The target is a STAS domain-containing protein from Bacillales.

Target sequence: MDYEKEIERLKARIEECEQIIKETSVPIISSIVENTILVPVVGYAGSERFELIRTRVLEYLDTNRHVNCAVFDFTGADLNKAKDAQLNVLAMELDMLNSTLKLMGVRPISVGFNPHIVRQIVAAGIQMEFESYINFRSALKVLLKEEGRSLSTI

Starting nanobody, numbered sequentially rather than by an antibody scheme: QVQLVESGGGLVQAGGSLRLSCAASGFTSSNAFIRWYRQAPGKEREWVAAIDLEEDSLYYADSVKGRFTISRDNAKNTVYLQMNSLKPEDTAVYYCNVVTLIGVFTPEEYWGQGTQVTVSA

This is the structural model for those sequences.
């Protein structure tokens, strides 16, 4: 058995699995609002997940330059496992995502946070500089109103 | 319009107590928070305590837990900060802050002018 060939095969398989995980864990969906994408976040949303989100979205934006708004939907995300000490980390990760997209000329919007977590962040005086709404429907109402449209016209 | 009037500051000896008042109006409590900050000379403003006016949840910085207590009197639109077992390091200008979440989670902040608290050794 040639162990060097087997090692290279296993490395290639690991790379393949990592790419599949990246692509399947950060879906990017075109929305009915032009130049706006929807990015659902499902499951655990720790620092590694936010790094995947940033990487995948930046790659998408590089090949889809018409996009000027990204809506991140945290409705399915497991943010409630965070202890109080981790609220600062969550706020920092959201700020980093927001700042990165703004530098790209892309308006970042968050939806679907547990309202209790947001209220804890605000109460503790943690900086929150991220445009957010209760859910995607609420964000759509704002975006369509800015274009002079309504949900009834779609 | 949001109006904030702070009072109750003064000079007190270490181990003593003071009660600060924040009379705050012009907002709805369903999405509002009253927060206390303090700023010592030459230092950055520091968060001290907060109340979520919708949920009646109380929050305290570790440095003041067990010594400071927030309470409210809805009839007077007033939030109190009871400060017990005061230490010289509690010396600062104390600010009342109102944060409202307009539209969902877009915060707006309003600040009072502050009240001086001086704790002598």

All structures and binding outcomes here are predictions from modeled interfaces, not measurements.

Round 1 makes two swaps in the binder's CDR3, F105→L + T106→F. F105 rests against the target's V118, M128 and S132, while T106 has no lasting contact. Carrying both, the binder is predicted to attach less firmly, so the starting sequence remains the working design. No reliable binding pose emerges. Leucine may fill the space less well than an aromatic ring, though the new phenylalanine could equally be responsible.

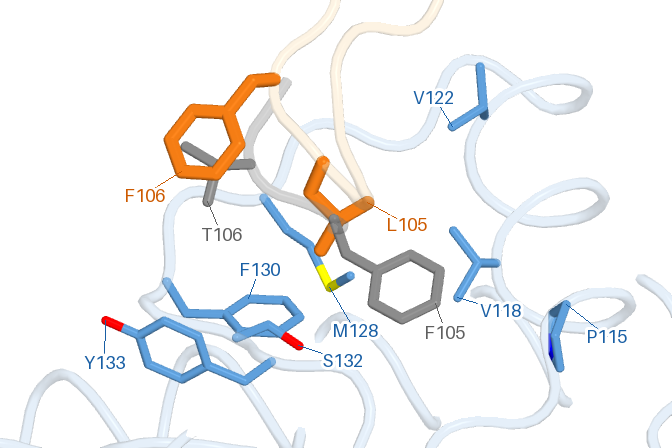
F105→L + T106→F near target V118, M128 and S132, with old side chains in gray, new ones in orange and target residues in blue. These views use one predicted model apiece and draw its polar contacts as dashes; the text counts only contacts that most of the models share.

Round 2 tries D52→L in CDR2, where the aspartate forms a salt bridge with the target's R119. With this swap, the binder is expected to grip worse, and it is set aside. The modeled pose is uncertain. Leucine is close to aspartate in size but uncharged, which suggests that R119 needs a charged partner here.

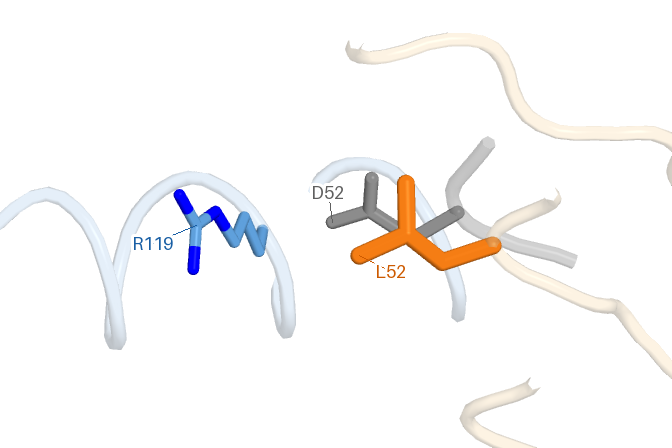
D52→L beside target R119.

Round 3 combines Y59→I in CDR2 with L101→I in CDR3. Y59 lies against Q120 and A123 of the target helix, and L101 grazes target R119 and V122. Versus the working design, the pair is predicted to bind worse and is dropped. Again there is no dependable pose. Losing tyrosine's broad ring or moving the branch point at 101 could each spoil the fit.

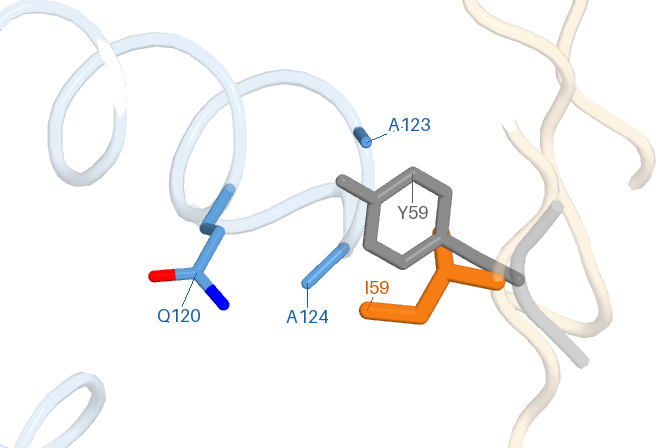
Y59→I near target Q120, A123 and A124.

Round 4 tests A50→G + E55→L in CDR2. A50 contacts the target's A123, and E55 makes another salt bridge to its R119. Carrying these, the binder should attach about as firmly in the model, and neither is kept. G50 only brushes A123, and L55 only brushes target H116 and R119. The bridge from 55 seems dispensable, perhaps because the binder's D52 and E54 are still there to balance the arginine.

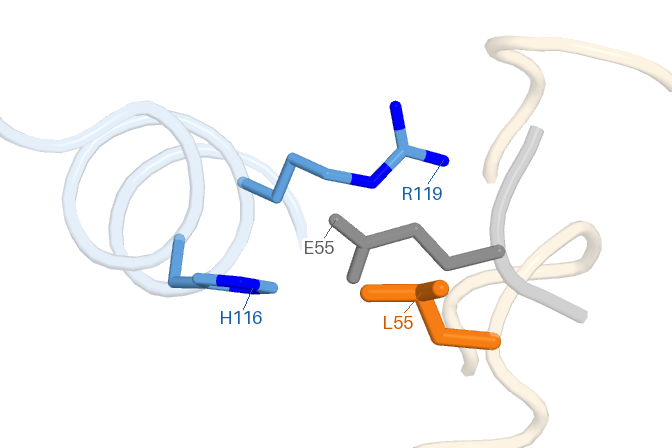
E55→L near target H116 and R119.

Round 5 pairs E54→Y in CDR2 with V104→T in CDR3. E54 both lies against the target's R119 and forms a salt bridge with it, while V104 meets target I134. With these swaps, the predicted grip is about the same, and the working design stands. Y54 still rests on R119, but T104 has no persistent partner. A ring against arginine may make up for a lost charge pair, though opposing effects of the two swaps could also cancel.

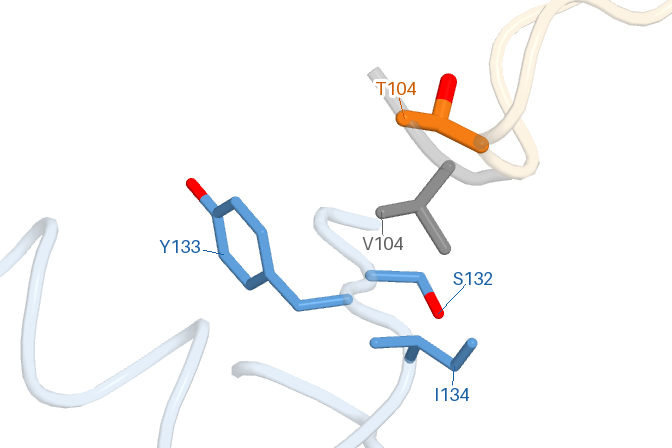
V104→T near target S132, Y133 and I134.

Round 6 makes S30→E + A32→S in CDR1, together with T106→N in CDR3. Of the old residues only A32 reaches the target, lightly touching R119. Versus the working design, this variant is predicted to bind about equally well and is not adopted. S32 keeps that light touch, E30 and N106 find no partner, and the binder's F105 adds a contact with target I121. These peripheral positions appear to tolerate polar substitutes.

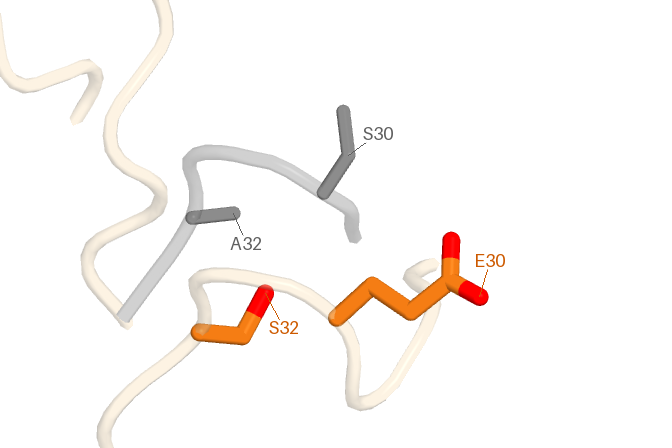
A32→S + S30→E, with no target residue close enough to draw.

Round 7 introduces T106→D + E108→D at two CDR3 positions that lack sustained target contact. Carrying them, the binder is predicted to attach more firmly, and this becomes the working design. Neither aspartate engages the target, but the binder's V104 now reaches target V118, and F105 reaches I121. The swaps may help the loop present its hydrophobic residues. The I121 contact is unlikely to be the whole explanation, since it also appeared in round 6.

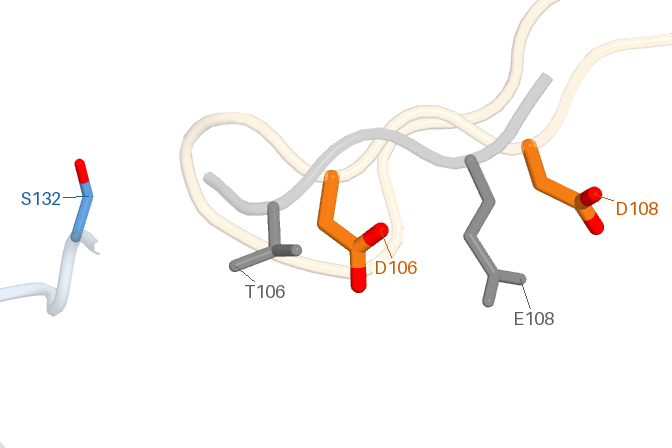
T106→D + E108→D near target S132.

Round 8 tries L101→Y in CDR3, where the leucine now sits against the target's V122. With tyrosine, the binder is expected to grip far worse, and leucine stays. The model yields no trustworthy pose. A long, rigid ring with a polar tip may not fit a space that suits leucine.

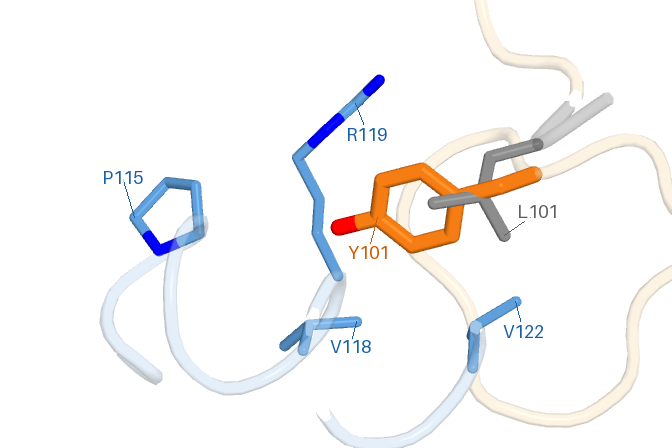
L101→Y near target V118, R119 and V122.

Round 9 makes V99→A in CDR3, at a residue that by now only skims the target's V122. Versus the working design, the alanine variant is predicted to bind better and takes its place. A99 still skims V122, while the binder's P107 gains a contact with that valine and L101 loosens its own. A smaller side chain probably lets the loop settle differently around V122.

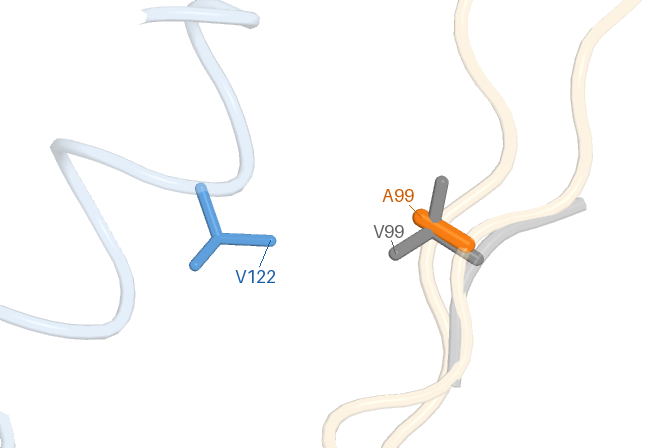
V99→A beside target V122.

Round 10 spans all three loops with S29→T + E55→Y + P107→L. S29 has no regular target contact, E55 forms its salt bridge with target R119, and P107 lies on target V122. Carrying all three, the binder is predicted to attach more firmly, and they enter the working design. T29 stays clear of the target, Y55 rests against R119, and L107 keeps the V122 contact. The binder's framework residue W47 also reaches target G125. Tyrosine can cover arginine's flat face and leucine suits an exposed valine, but no single swap can be credited.

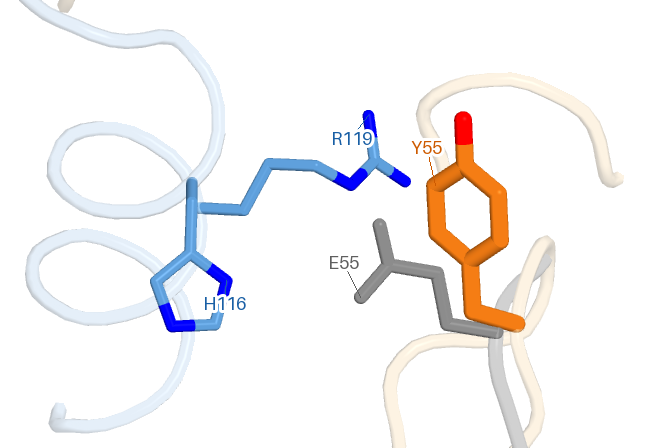
E55→Y near target H116 and R119.

Round 11 tests F33→L + F105→Y + L107→P. F33, in CDR1, covers the target's R119, V122 and A123. F105 nestles among target F113, V118, I121, M128 and S132, and L107 meets V122. With these swaps, the predicted grip is far worse, and all are discarded. The binder shifts, L33 loses R119, and Y105 contacts only M128 and F130. P107 keeps V122 and the binder's L101 gains R119, but V104 loses its hold on target S132, Y133 and I134. A smaller residue at 33 and a hydroxyl in a largely nonpolar pocket are both plausible causes.

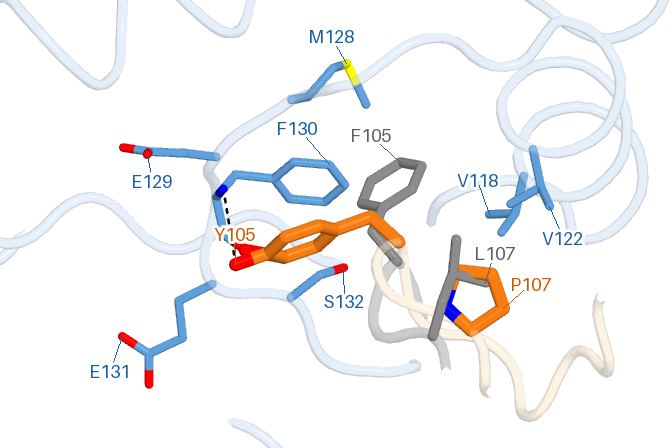
F105→Y + L107→P near target V122, M128 and F130.

Round 12 makes S57→P in CDR2, where the serine does not engage the target. Versus the working design, it is expected to bind about equally well, and serine is retained. Proline makes no lasting contact either, and the backbone apparently accepts its rigidity.

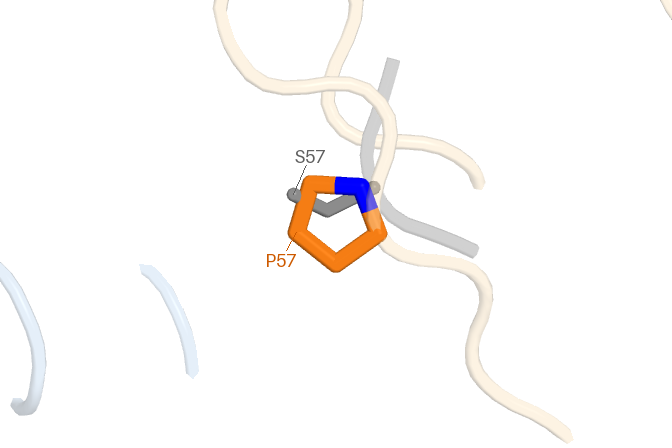
S57→P, with no target residue within drawing range.

Round 13 combines F33→W + R35→T + F105→Y. The phenylalanines make the contacts described in round 11, while R35, in CDR1, hydrogen-bonds to the backbone of target V122 and lies against A123. Carrying these swaps, the binder is predicted to attach far less firmly, so none is kept. It adopts a different pose, with W33 on target P115, V118 and I134, and T35 just reaching P115. Y105 fits into the pocket and hydrogen-bonds to target S110, yet this does not compensate. Losing R35's backbone bond or crowding position 33 may dislodge the binder from its place on the helix.

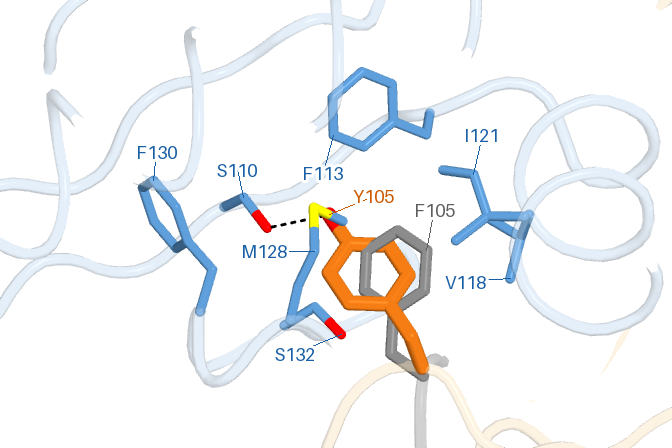
F105→Y among target S110, F113, V118, I121, M128, F130 and S132.

Round 14 brings together S30→E + S57→P, replacing two serines that make no consistent target contact. With both, the modeled grip is about the same, and the working design is unchanged. Neither new side chain engages the target, in keeping with rounds 6 and 12.

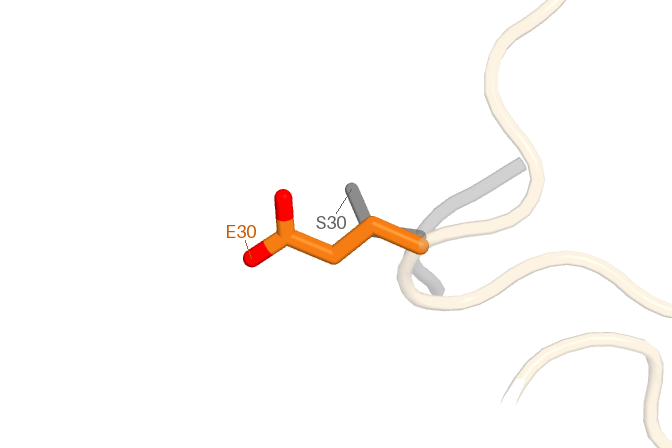
S30→E, with no target residue near enough to show.

Round 15 tries N31→G + L58→P + L107→P. N31, in CDR1, hydrogen-bonds to the target's R119, L58 in CDR2 has no steady partner, and L107 contacts target V122. Versus the working design, this set is predicted to bind far worse and is dropped. G31 scarcely reaches R119, P58 remains out of contact, and P107 still meets V122. Earlier working designs carried P107, so the lost hydrogen bond or a backbone distorted by P58 may matter more, though the swaps are not separated.

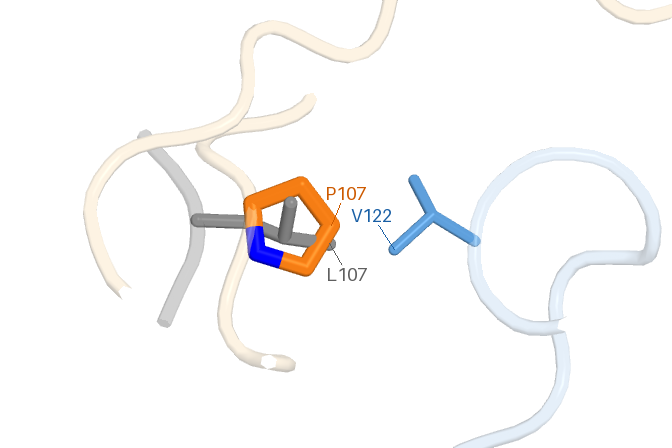
L107→P beside target V122.

Round 16 makes F33→M + Y55→I + F105→W. F33 spans target R119, V122 and A123, Y55 lies along R119, and F105 occupies its pocket. Carrying these, the binder is expected to attach with about equal firmness, and the working design stays. M33 preserves all three contacts, whereas I55 only grazes target H116. W105 meets target F113, V118, I121, V122 and M128 and hydrogen-bonds to S132. Flexible methionine seems able to stand in at 33, and the pocket appears to admit a larger ring, although gains and losses may offset each other.

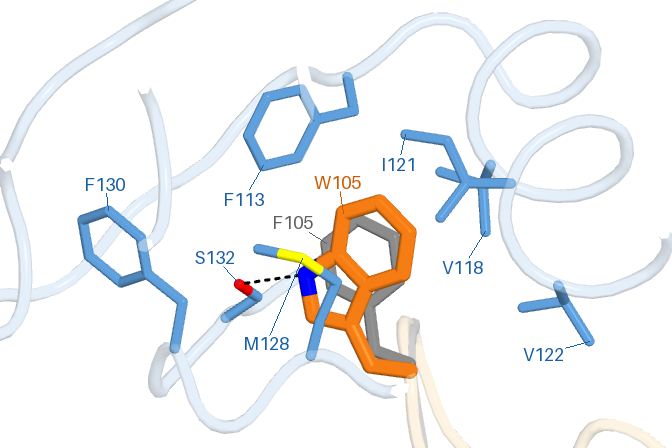
F105→W among target F113, V118, I121, V122, M128 and S132.

Round 17 tests L101→G, at a CDR3 leucine that touches target R119 and V122 only lightly. With glycine, the binder is predicted to grip far worse, and the swap is declined. G101 has no stable contact, and the damage spreads: the binder's W47 loses target G125, V104 loses I134, and L107 loses V122. Since tyrosine also fared poorly, as did the pair containing isoleucine, leucine's particular shape probably supports the loop.

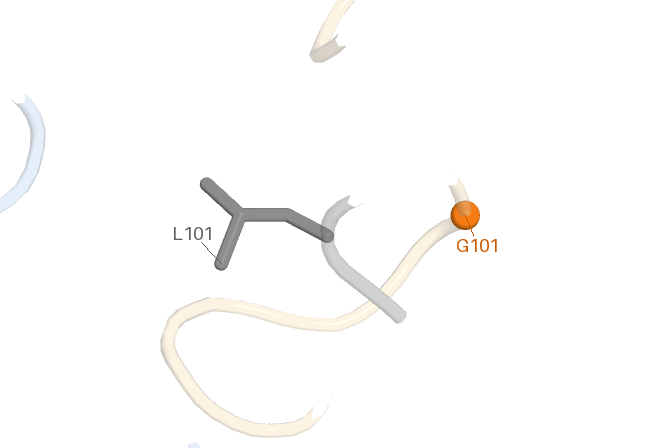
L101→G, with the old binder laid onto the new pose and no target residue close enough to draw.

The best design overall is the one from round 10, carrying S29→T + E55→Y + V99→A + T106→D + P107→L + E108→D. It is predicted to bind far better than the start, with moderate confidence in the modeled interface.

Final sequence: QVQLVESGGGLVQAGGSLRLSCAASGFTTSNAFIRWYRQAPGKEREWVAAIDLEYDSLYYADSVKGRFTISRDNAKNTVYLQMNSLKPEDTAVYYCNVATLIGVFDLDEYWGQGTQVTVSA

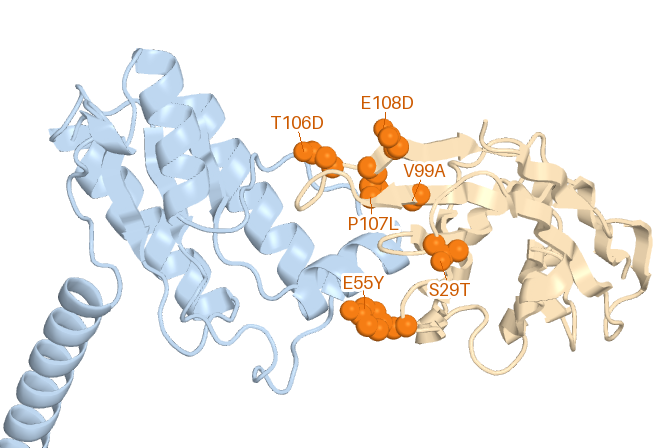
The whole final complex, with the target in pale blue, the binder in pale orange and side chains that differ from the start as orange spheres.

For this target, the predictions favor a binder that surrounds R119, covers the helix around V122 and A123, and fills the neighboring pocket. R119 is best served by an acid at binder position 52, accompanied by N31's hydrogen bond and E54's salt bridge, while position 55 can offer an aromatic ring instead of another charge. Along the helix, the favored design uses R35 and W47 to hydrogen-bond to the target backbone, with F33, Y59 and L107 supplying broad or hydrophobic surfaces. The pocket lined by target F113, V118, I121 and M128 suits phenylalanine at 105, or possibly tryptophan, with V104 lying on the adjacent target loop.

The predictions also favor shaping CDR3 with a small residue at 99, leucine at 101 and the aspartate pair at 106 and 108, whereas the swaps at 30 and 57 offer little. They argue most directly against leucine at 52 and against tyrosine or glycine at 101. Leucine or tyrosine at 105, leucine or tryptophan at 33, proline at 58 and the loss of N31, R35 or Y59 also call for caution, though each was tried only alongside other swaps.